# Side-chain substitutions in a minibinder against corrinoid adenosyltransferase

A tryptophan in a loop near the C terminus stood out in the site on the target, a bacterial corrinoid adenosyltransferase. The site also took in arginine-rich helical surface and several loop prolines. The binder was a two-helix minibinder of 70 residues.

Target sequence: MTSPGAGSPSTASSGCDTFWHGSAPTWLPVRARVRLRPPRGAGRESRRANESSVTRIYTRTGDSGETGLFGGARVSKDHPRVRAYGSVDELNAVLGLARAAGPSQEIDAILERLQHQLFDLGAELATPDAADRAGGHIARATPERVAALERDIDRFQDRLPPLRQFVLPGGTPAASALHHARTVARRAERAIVRLASSEPVNPELLKYVNRLSDLLFVLARAANHAAGRAEPTWTPSA

Starting binder sequence: GLEEFIKSLEEIIAQQKELVEAFEAALKFAEANPGKVKKEDADSYREILEEDKADYQFMLEFLEELKAMQ

The predicted pose of the binder on its target:
């Protein structure tokens, strides 16, 4: 058992609380606090979001009117590829809801850019041989797109006060929607990784979704901070 | 309260464990299929897996601290 860096929730452990600036390990207490309620709208909304994204995929690729997909929706609901691109479609719709919740213009512009990139990721996931198509019409995830996420994470983290307590998901409507989007991004990541256990998957796509969940958390914090709103924190009192 | 928070954290930890296990399977697939997954891509999978394992370990340590507060 060690808790040099991990003992910090109660302030008694090693004082350098690097999780404010370090990245992944320092975000874990916040992840635990992000939720105490499961997302509610998993049912019919997921189906609607998937249909919308599939339609945009077709209009973007211009392939012969055929999806590069599996066809049978029913048998393929549990197929790893269908689950993977369906999860990305759902995430994109949830970002749309976050934008509708009225974040700052700066955050909205980032979310819009992310939606375009998620459309590209969905198309890549829907195309099993995207890397083998000769130069293809499929935009693939790149190290440059991952680096852009990392720069945005760092830029927004630098504006935020250090965090020493667990953050509950909440605050402004935009912050709440962004916390929800983060949980959907984590579910999408798991679905994509499961696909990777049986089919090749571009590692930059995997990195992108991993970093995206961190960006959404930082944007939720930023939305509350910009509104002058104290972030909800968990306390251990009864 | 604390008990409900611990239970929610245990669910998140289980999800993270599943992610780590799925990535271990992805790496095993990549290593078994060098004609399909290039070595540099498999190396990238390994890098991501190590990040996810570190997150998982941190969550376990945090859970232990919370339970000690009960």
């Amino acid at each position: 058992m060690t808790s040099p860096g991990a003992g910090s929730p109660s302030t008694a452990s090693s004082g350098c609380d690097t999780f404010w600036h370090g990245s992944a390990p320092t975000w874990l207490p916040v992840r635990a606090r992000v939720r105490l309620r499961p997302p509610r709208g998993a049912g019919r909304e997921s189906r609607r979001a998937n249909e919308s994204s599939v339609t945009r995929i077709y209009t973007r690729t211009g392939d012969s009117g055929e999806t590069g997909l599996f066809g049978g929706a029913r048998v393929s609901k549990d197929h790893p590829r269908v689950r993977a691109y369906g999860s990305v479609d759902e995430l994109n719709a949830v970002l749309g809801l976050a934008r509708a919740a009225g974040p700052s213009q700066e955050i909205d512009a980032i979310l819009e850019r992310l939606q375009h990139q998620l459309f590209d990721l969905g198309a890549e996931l829907a195309t099993p041989d995207a890397a083998d198509r000769a130069g293809g019409h499929i935009a693939r995830a790149t190290p440059e797109r991952v680096a852009a996420l990392e720069r945005d994470i760092d830029r927004f983290q630098d504006r935020l006060p250090p965090l020493r307590q667990f953050v509950l998901p909440g605050g402004t409507p935009a912050a709440s929607a962004l916390h929800h989007a983060r949980t959907v991004a984590r579910r999408a990541e798991r679905a994509i990784v499961r696909l990777a256990s049986s089919e090749p998957v571009n590692p930059e796509l995997l990195k992108y979704v991993n970093r995206l969940s961190d960006l959404l958390f930082v944007l939720a914090r930023a939305a509350n901070h910009a509104a002058g709103r104290a972030e909800p924190t968990w306390t251990p009192s009864a | 309260g604390l008990e409900e928070f611990i239970k929610s954290l245990e669910e998140i930890i289980a999800q993270q464990k599943e992610l780590v296990e799925a990535f271990e399977a992805a790496l095993k697939f990549a290593e078994a299929n060098p004609g399909k997954v290039k070595k540099e891509d498999a190396d990238s999978y390994r890098e991501i897996l190590e990040e996810d394992k570190a997150d998982y370990q941190f969550m376990l340590e945090f859970l232990e601290e919370l339970k000690a507060m009960q």

All structures and effects on binding were computed, not measured. Each design was built from and compared with the template, the best binder up to that point. Substitutions were always in the binder.

## Design 1: Ala22Tyr + Ser44Trp

Ala22, on the binder's first helix, touched target Val193, and Ser44, on the second, touched target Pro203. The predicted binding verdict on the pair: greatly worsened. The binder could not be placed reliably, perhaps because one or both large rings lacked room. The template was kept.

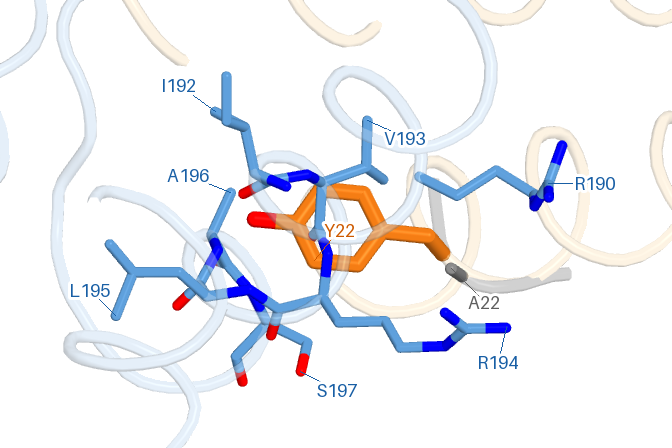
Ala22Tyr laid onto the template's pose near target Arg190, Val193 and Arg194, with the old side chain gray, the new one orange and target residues blue. Throughout, dashed lines are the polar contacts of just the one model drawn; some don't hold up in repeat predictions, and the text doesn't count them.

## Design 2: Phe23Val + Glu64Pro

First-helix Phe23 lay against target Val193 and Leu206, while second-helix Glu64 had no lasting partner. With these substitutions, the modelled interaction was essentially undisturbed, and neither was retained. Val23 reached only Val193. The binder shifted, losing some first-helix contacts but bringing its Ile48 onto target Leu206, which may have compensated.

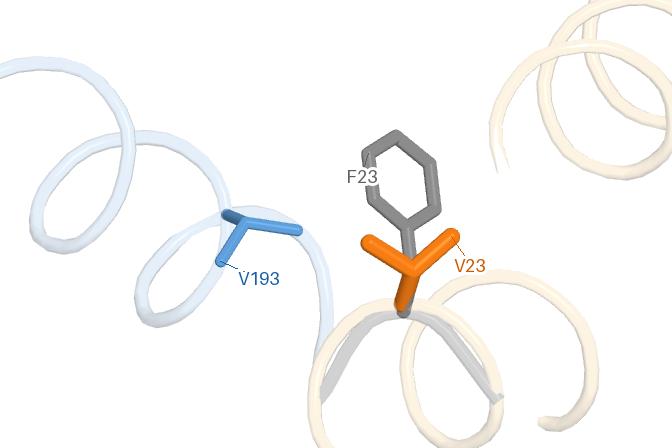
Phe23Val beside target Val193, with the old binder laid onto the new pose.

## Design 3: Ala22Leu

The methyl group of Ala22 reached only target Val193. On the matter of Ala22Leu, predicted binding improved, and this design became the template. Leu22 lay across target Arg190, Val193 and Arg194, and in the adjusted pose binder Glu18 gained a salt bridge to Arg190. Arginine has a hydrocarbon stem beneath its charged tip, so these stems and the valine probably offered leucine a nonpolar bed.

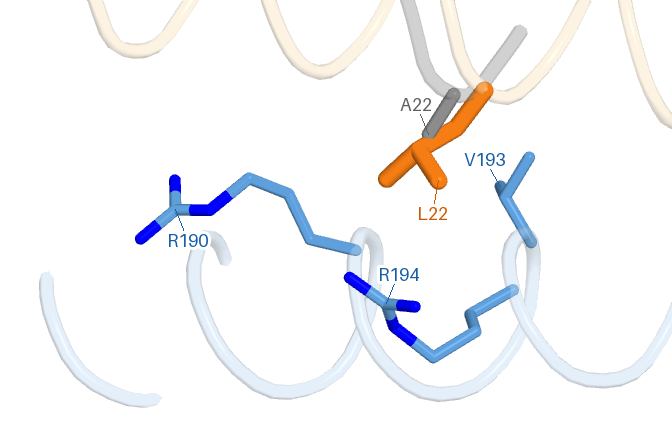
Ala22Leu with target Arg190, Val193 and Arg194.

## Design 4: Phe58Trp + Glu65Thr

On the second helix, Phe58 rested on target Leu28, and Glu65 made no regular contact. The computed verdict on binding: worsened, so the template stood. Trp58 touched target Trp27 as well as Leu28, and the pose moved. These contacts did not explain the decline.

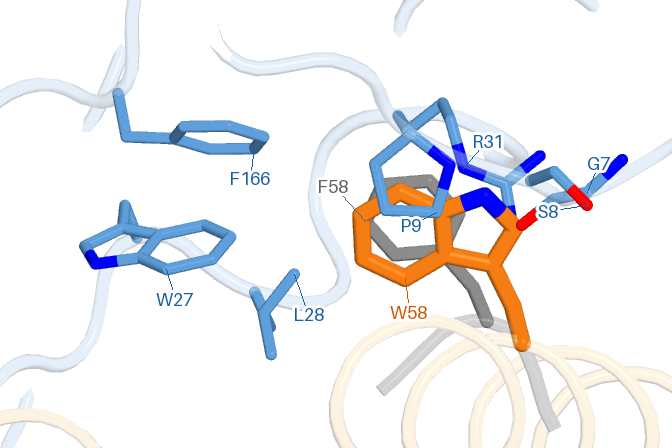
Phe58Trp near target Trp27, Leu28, Arg31 and Phe166.

## Design 5: Phe5Val + Phe23Gln

Phe5, early in the first helix, met target Trp20, Phe166 and Trp234, while Phe23 met target Val193 and Leu206. Due to this pair, the predicted interaction was reinforced, and both substitutions entered the template. Val5 gave up Trp20, and Gln23 gave up Leu206. However, the binder resettled with its Phe29, Ile48 and Met69 against target Pro200, Leu206 and Pro236, respectively. The gain may have come from this new seating, though neither substitution could be credited alone.

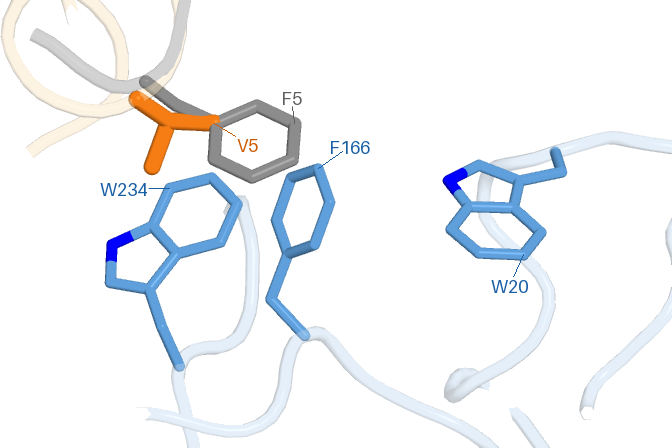
Phe5Val among target Trp20, Phe166 and Trp234.

## Design 6: Leu22Ala + Tyr45Phe

Leu22 covered target Arg190, Val193 and Arg194. Second-helix Tyr45 sat against target Ala196, Pro203 and Leu206 and hydrogen-bonded to the backbone of target Val201. As for this pair, predicted binding suffered badly, and it was dropped. Ala22 kept only Val193, and binder Glu18 lost its salt bridges. Phe45 preserved the ring contacts but had no hydroxyl for the hydrogen bond. Losses at both positions plausibly contributed.

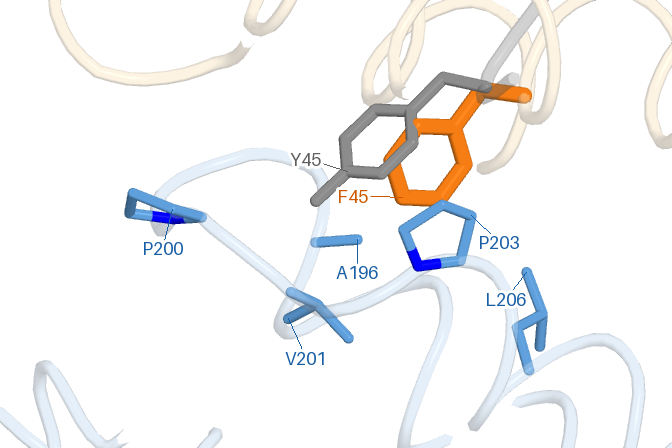
Tyr45Phe with target Ala196, Val201, Pro203 and Leu206.

## Design 7: Gln15Asn + Tyr45Phe

First-helix Gln15 leaned on target Arg190, and Tyr45 held the backbone of target Val201. The modelled binding verdict: sharply worsened, leaving the template unchanged. The shorter Asn15 only grazed Arg190, binder Glu18 lost its bridge to that arginine, and Phe45 again lacked the hydrogen bond. Two large declines sharing Tyr45Phe suggested that the hydroxyl mattered, although neither design isolated it.

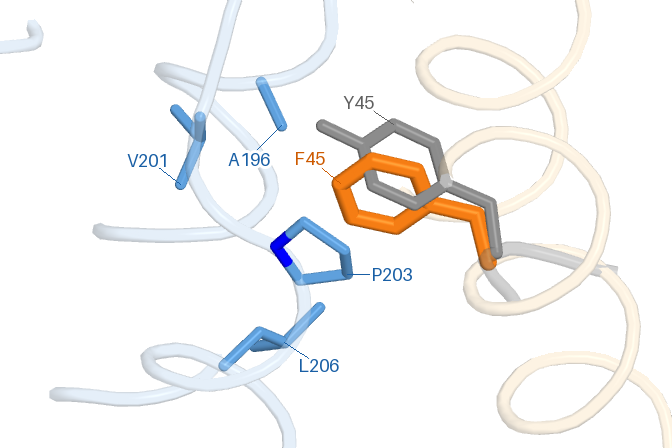
Tyr45Phe near target Ala196, Val201, Pro203 and Leu206, with the old binder laid onto the new pose.

## Design 8: Ser44Tyr

The small Ser44 touched only target Pro203. Due to Ser44Tyr, the computed interaction was severely undermined, and serine stayed. Tyr44 reached target Pro203, Glu204 and Lys207, hydrogen-bonding to the lysine. Meanwhile binder Tyr45 came off target Ala196, and binder Ile48 came off target Leu206. The ring seemed to win its contacts at the expense of its neighbours' more valuable packing. Bulk here may also have hurt Design 1.

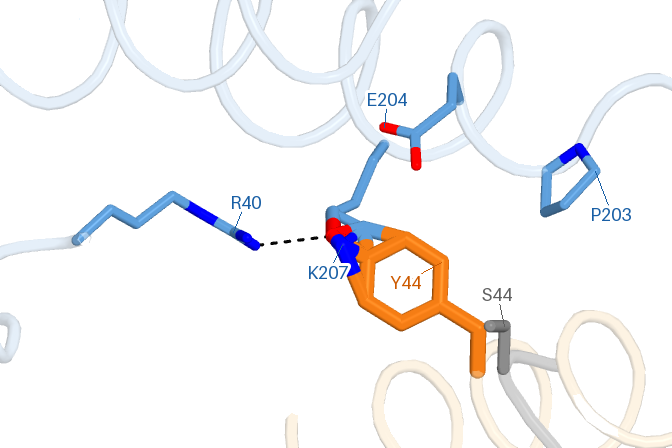
Ser44Tyr with target Pro203, Glu204 and Lys207.

## Design 9: Val5Tyr + Ile12Glu

Val5 touched target Phe166 and Trp234, whereas Ile12, further along the first helix, had no consistent partner. On the matter of this pair, expected binding improved, making it the new template. Tyr5 kept the same aromatic partners. Glu12 lay against target Trp27 and formed salt bridges with target Arg182 and Arg186. Charge pairing was a likely source of the gain, but the larger ring at position 5 could have shared in it.

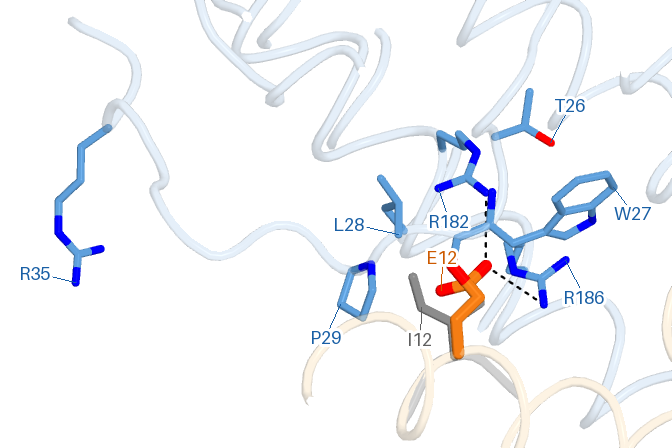
Ile12Glu with target Trp27, Arg182 and Arg186.

## Design 10: Tyr5Phe

Tyr5 lay against target Phe166 and Trp234. The predicted binding verdict on removing its hydroxyl: about steady, and the template kept tyrosine. In a shifted pose, Phe5 held Phe166 and traded Trp234 for target Pro25. The hydroxyl appeared dispensable here.

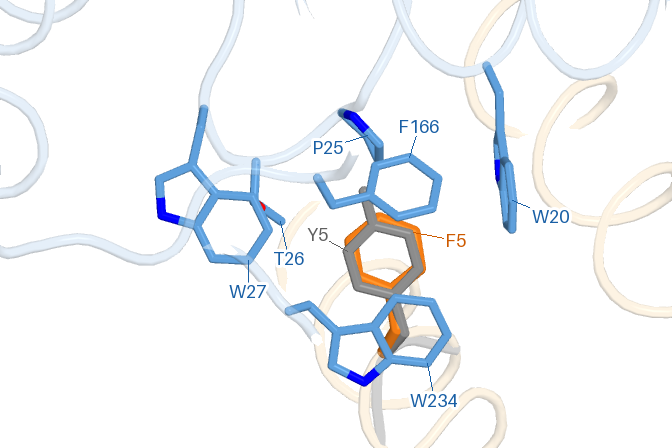
Tyr5Phe near target Pro25, Phe166 and Trp234, with the old binder laid onto the new pose.

## Design 11: Glu51Arg

Second-helix Glu51 formed a salt bridge with target Arg211. After the charge reversal, the modelled interaction was largely undisturbed, and Glu51 remained in the template. Arg51 sat near the like charge of Arg211 but also lay against target Arg31 and Val34. Either that packing offset the lost bridge, or the bridge had been worth little.

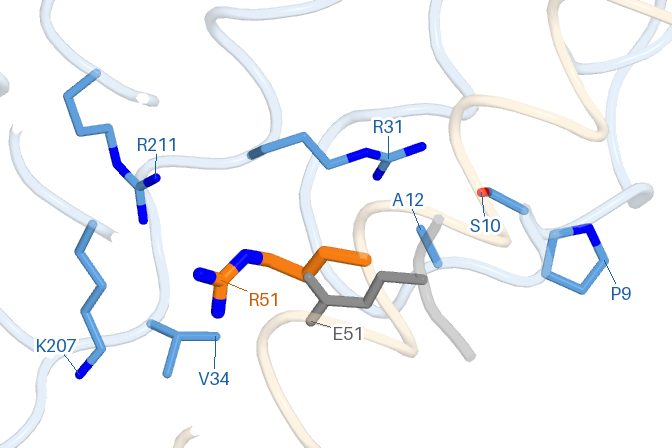
Glu51Arg with target Arg31, Val34 and Arg211.

## Design 12: Glu12Trp + Tyr45Val

Glu12 paired with target Arg182 and Arg186, and Tyr45 engaged target Ala196, Val201, Pro203 and Leu206. As for replacing both, predicted binding suffered heavily, and the design was set aside. No dependable pose emerged. Removing an acid from one helix and a hydrogen-bonding ring from the other may have loosened both, but their effects could not be separated.

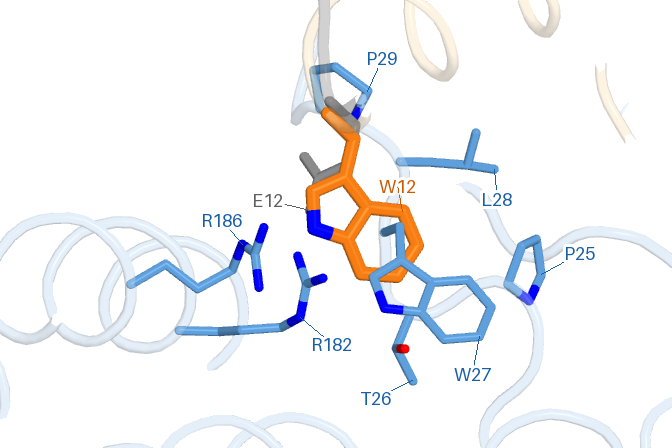
Glu12Trp laid onto the template's pose near target Trp27, Arg182 and Arg186.

## Design 13: Glu18Asp + Leu22Arg

Glu18 bridged target Arg190 and Arg194, and Leu22, a helical turn away, rested on those arginines and target Val193. The computed binding verdict: much worsened, so the template held. The binder's placement was too uncertain to read contacts from. Arg22 would plausibly have been repelled by this positive patch, and the shorter Asp18 may have fallen short of it.

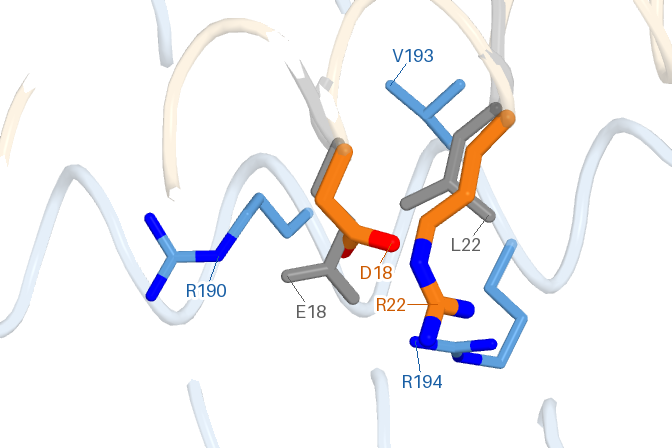
Glu18Asp + Leu22Arg laid onto the template's pose near target Arg190, Val193 and Arg194.

## Design 14: Gln16Glu + Phe29Lys

On the first helix, Gln16 hydrogen-bonded to target Arg186, and Phe29 spread over target Ser197, Ser198, Glu199 and Pro200. Due to these substitutions, the predicted interaction was deeply undermined, and neither was carried forward. Glu16 made a salt bridge to Arg186, but Lys29 touched only Ser198. Binder Glu12 and Glu18 lost their bridges to target Arg182 and Arg190, respectively. Losing the ring's broad cover may have unseated the helix, though this design alone could not show that.

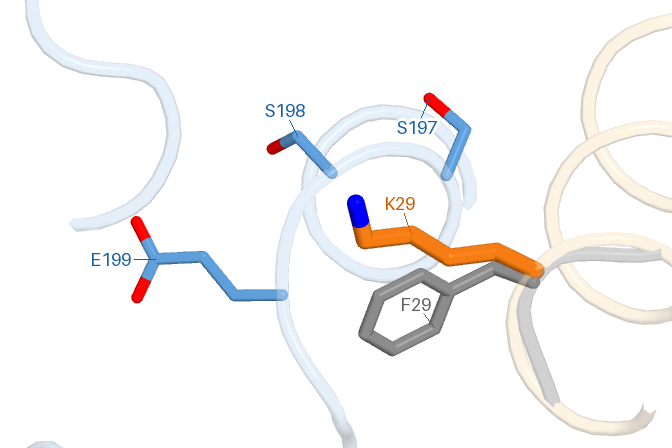
Phe29Lys near target Ser197, Ser198 and Glu199, with the old binder laid onto the new pose.

## Design 15: Tyr5Trp + Leu22Met

Tyr5 contacted target Phe166 and Trp234, and Leu22 contacted target Arg190, Val193 and Arg194. On the matter of this pair, modelled binding suffered, and the template was retained. Both new side chains kept the same partners, and binder Ile48 added target Pro203, so the contacts offered no clear explanation.

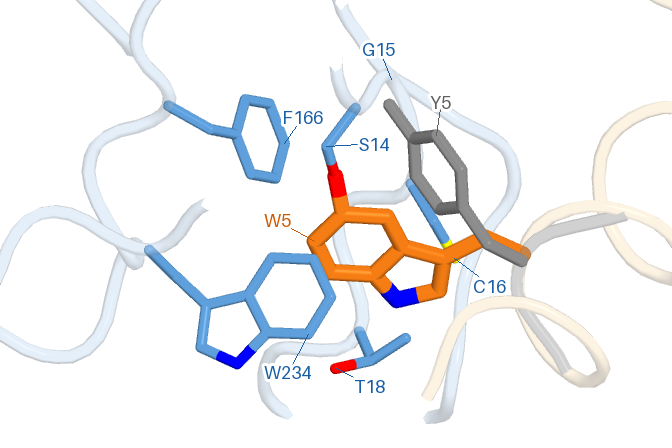
Tyr5Trp near target Phe166 and Trp234, with the old binder laid onto the new pose.

## Design 16: Glu11Asn

First-helix Glu11 had no stable contact with the target. The expected binding verdict: roughly steady, with no change of template. Although the pose moved, Asn11 found no partner either, consistent with a position outside the interface.

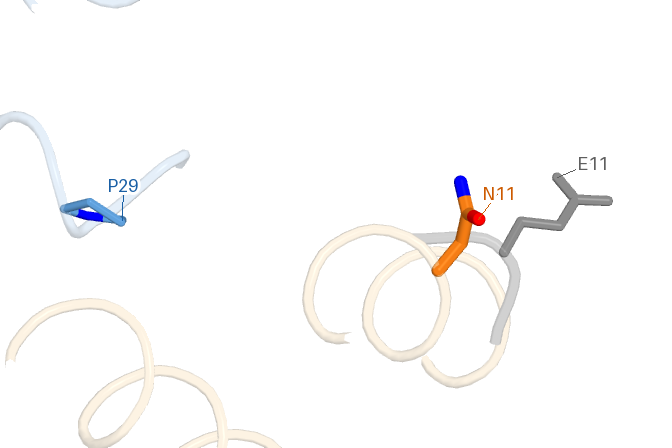
Glu11Asn with target Pro29.

## Design 17: Ala26Met + Val37Leu

First-helix Ala26 touched target Ala196, and Val37, in the binder's connecting loop, touched target Pro200. Due to these enlargements, the computed interaction was undermined, and they were not kept. Leu37 still met Pro200. Met26 extended over target Val193, Ala196 and Leu206, while binder Tyr45 lost Ala196. Methionine may have crowded the tyrosine, though a cost from Leu37 could not be excluded.

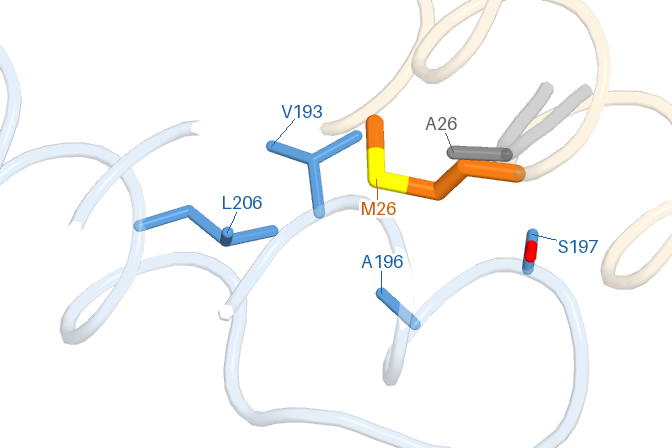
Ala26Met with target Val193, Ala196, Ser197 and Leu206.

## Design 18: Gln16Glu

Gln16, hydrogen-bonded to target Arg186, was this time substituted alone. As for Gln16Glu, predicted binding was practically unaffected, and glutamine stayed. Glu16 turned the hydrogen bond into a salt bridge, perhaps adding little because binder Glu12 already paired with that arginine. This pointed to Phe29Lys, alone or in combination, as the liability in Design 14.

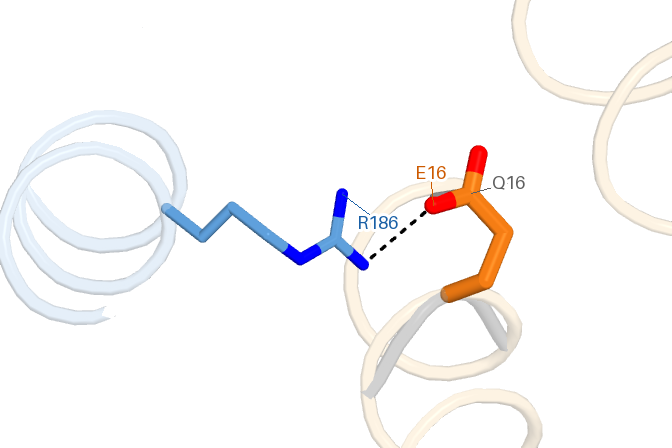
Gln16Glu beside target Arg186, with the old binder laid onto the new pose.

## Final design: Phe5Tyr + Ile12Glu + Ala22Leu + Phe23Gln

Design 9 was the best overall. Its predicted binding was far better than that of the start, and its interface was modelled with confidence.

Final binder sequence: GLEEYIKSLEEEIAQQKELVELQEAALKFAEANPGKVKKEDADSYREILEEDKADYQFMLEFLEELKAMQ

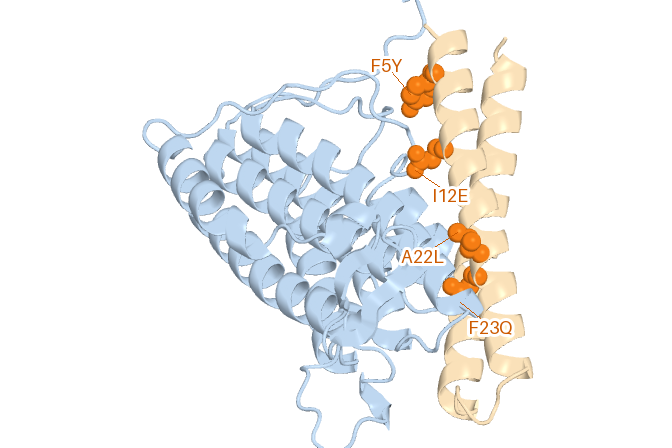
The whole final complex, with the target pale blue, the binder pale orange and the side chains that differ from the start as orange spheres.

## What the target wanted from a binder

Along the binder's first helix, the predictions favored acids facing the target's arginines: Glu12 toward Arg182 and Arg186, and Glu18 toward Arg190 and Arg194. Leucine at position 22, covering target Val193 and the adjacent arginines, gave the only gain traced to a single substitution. Tyrosine and phenylalanine served about equally at binder position 5, beside target Phe166, and position 23 needed no ring.

Around the target stretch from Ala196 to Leu206, the predictions favored binder Phe29 for broad packing and binder Tyr45 for its ring and backbone hydrogen bond. They also favored small residues at binder positions 44 and 26. Of these four positions, only 44 was tested alone.

They argued against bulk at binder position 44 and, less certainly, against positive charge at 22 or 29 and loss of the hydroxyl at 45. The charge changes tried at 11, 16 and 51 made little difference. Extra contacts were no guarantee of better predicted binding, especially when they cost binder Tyr45 its packing against target Ala196.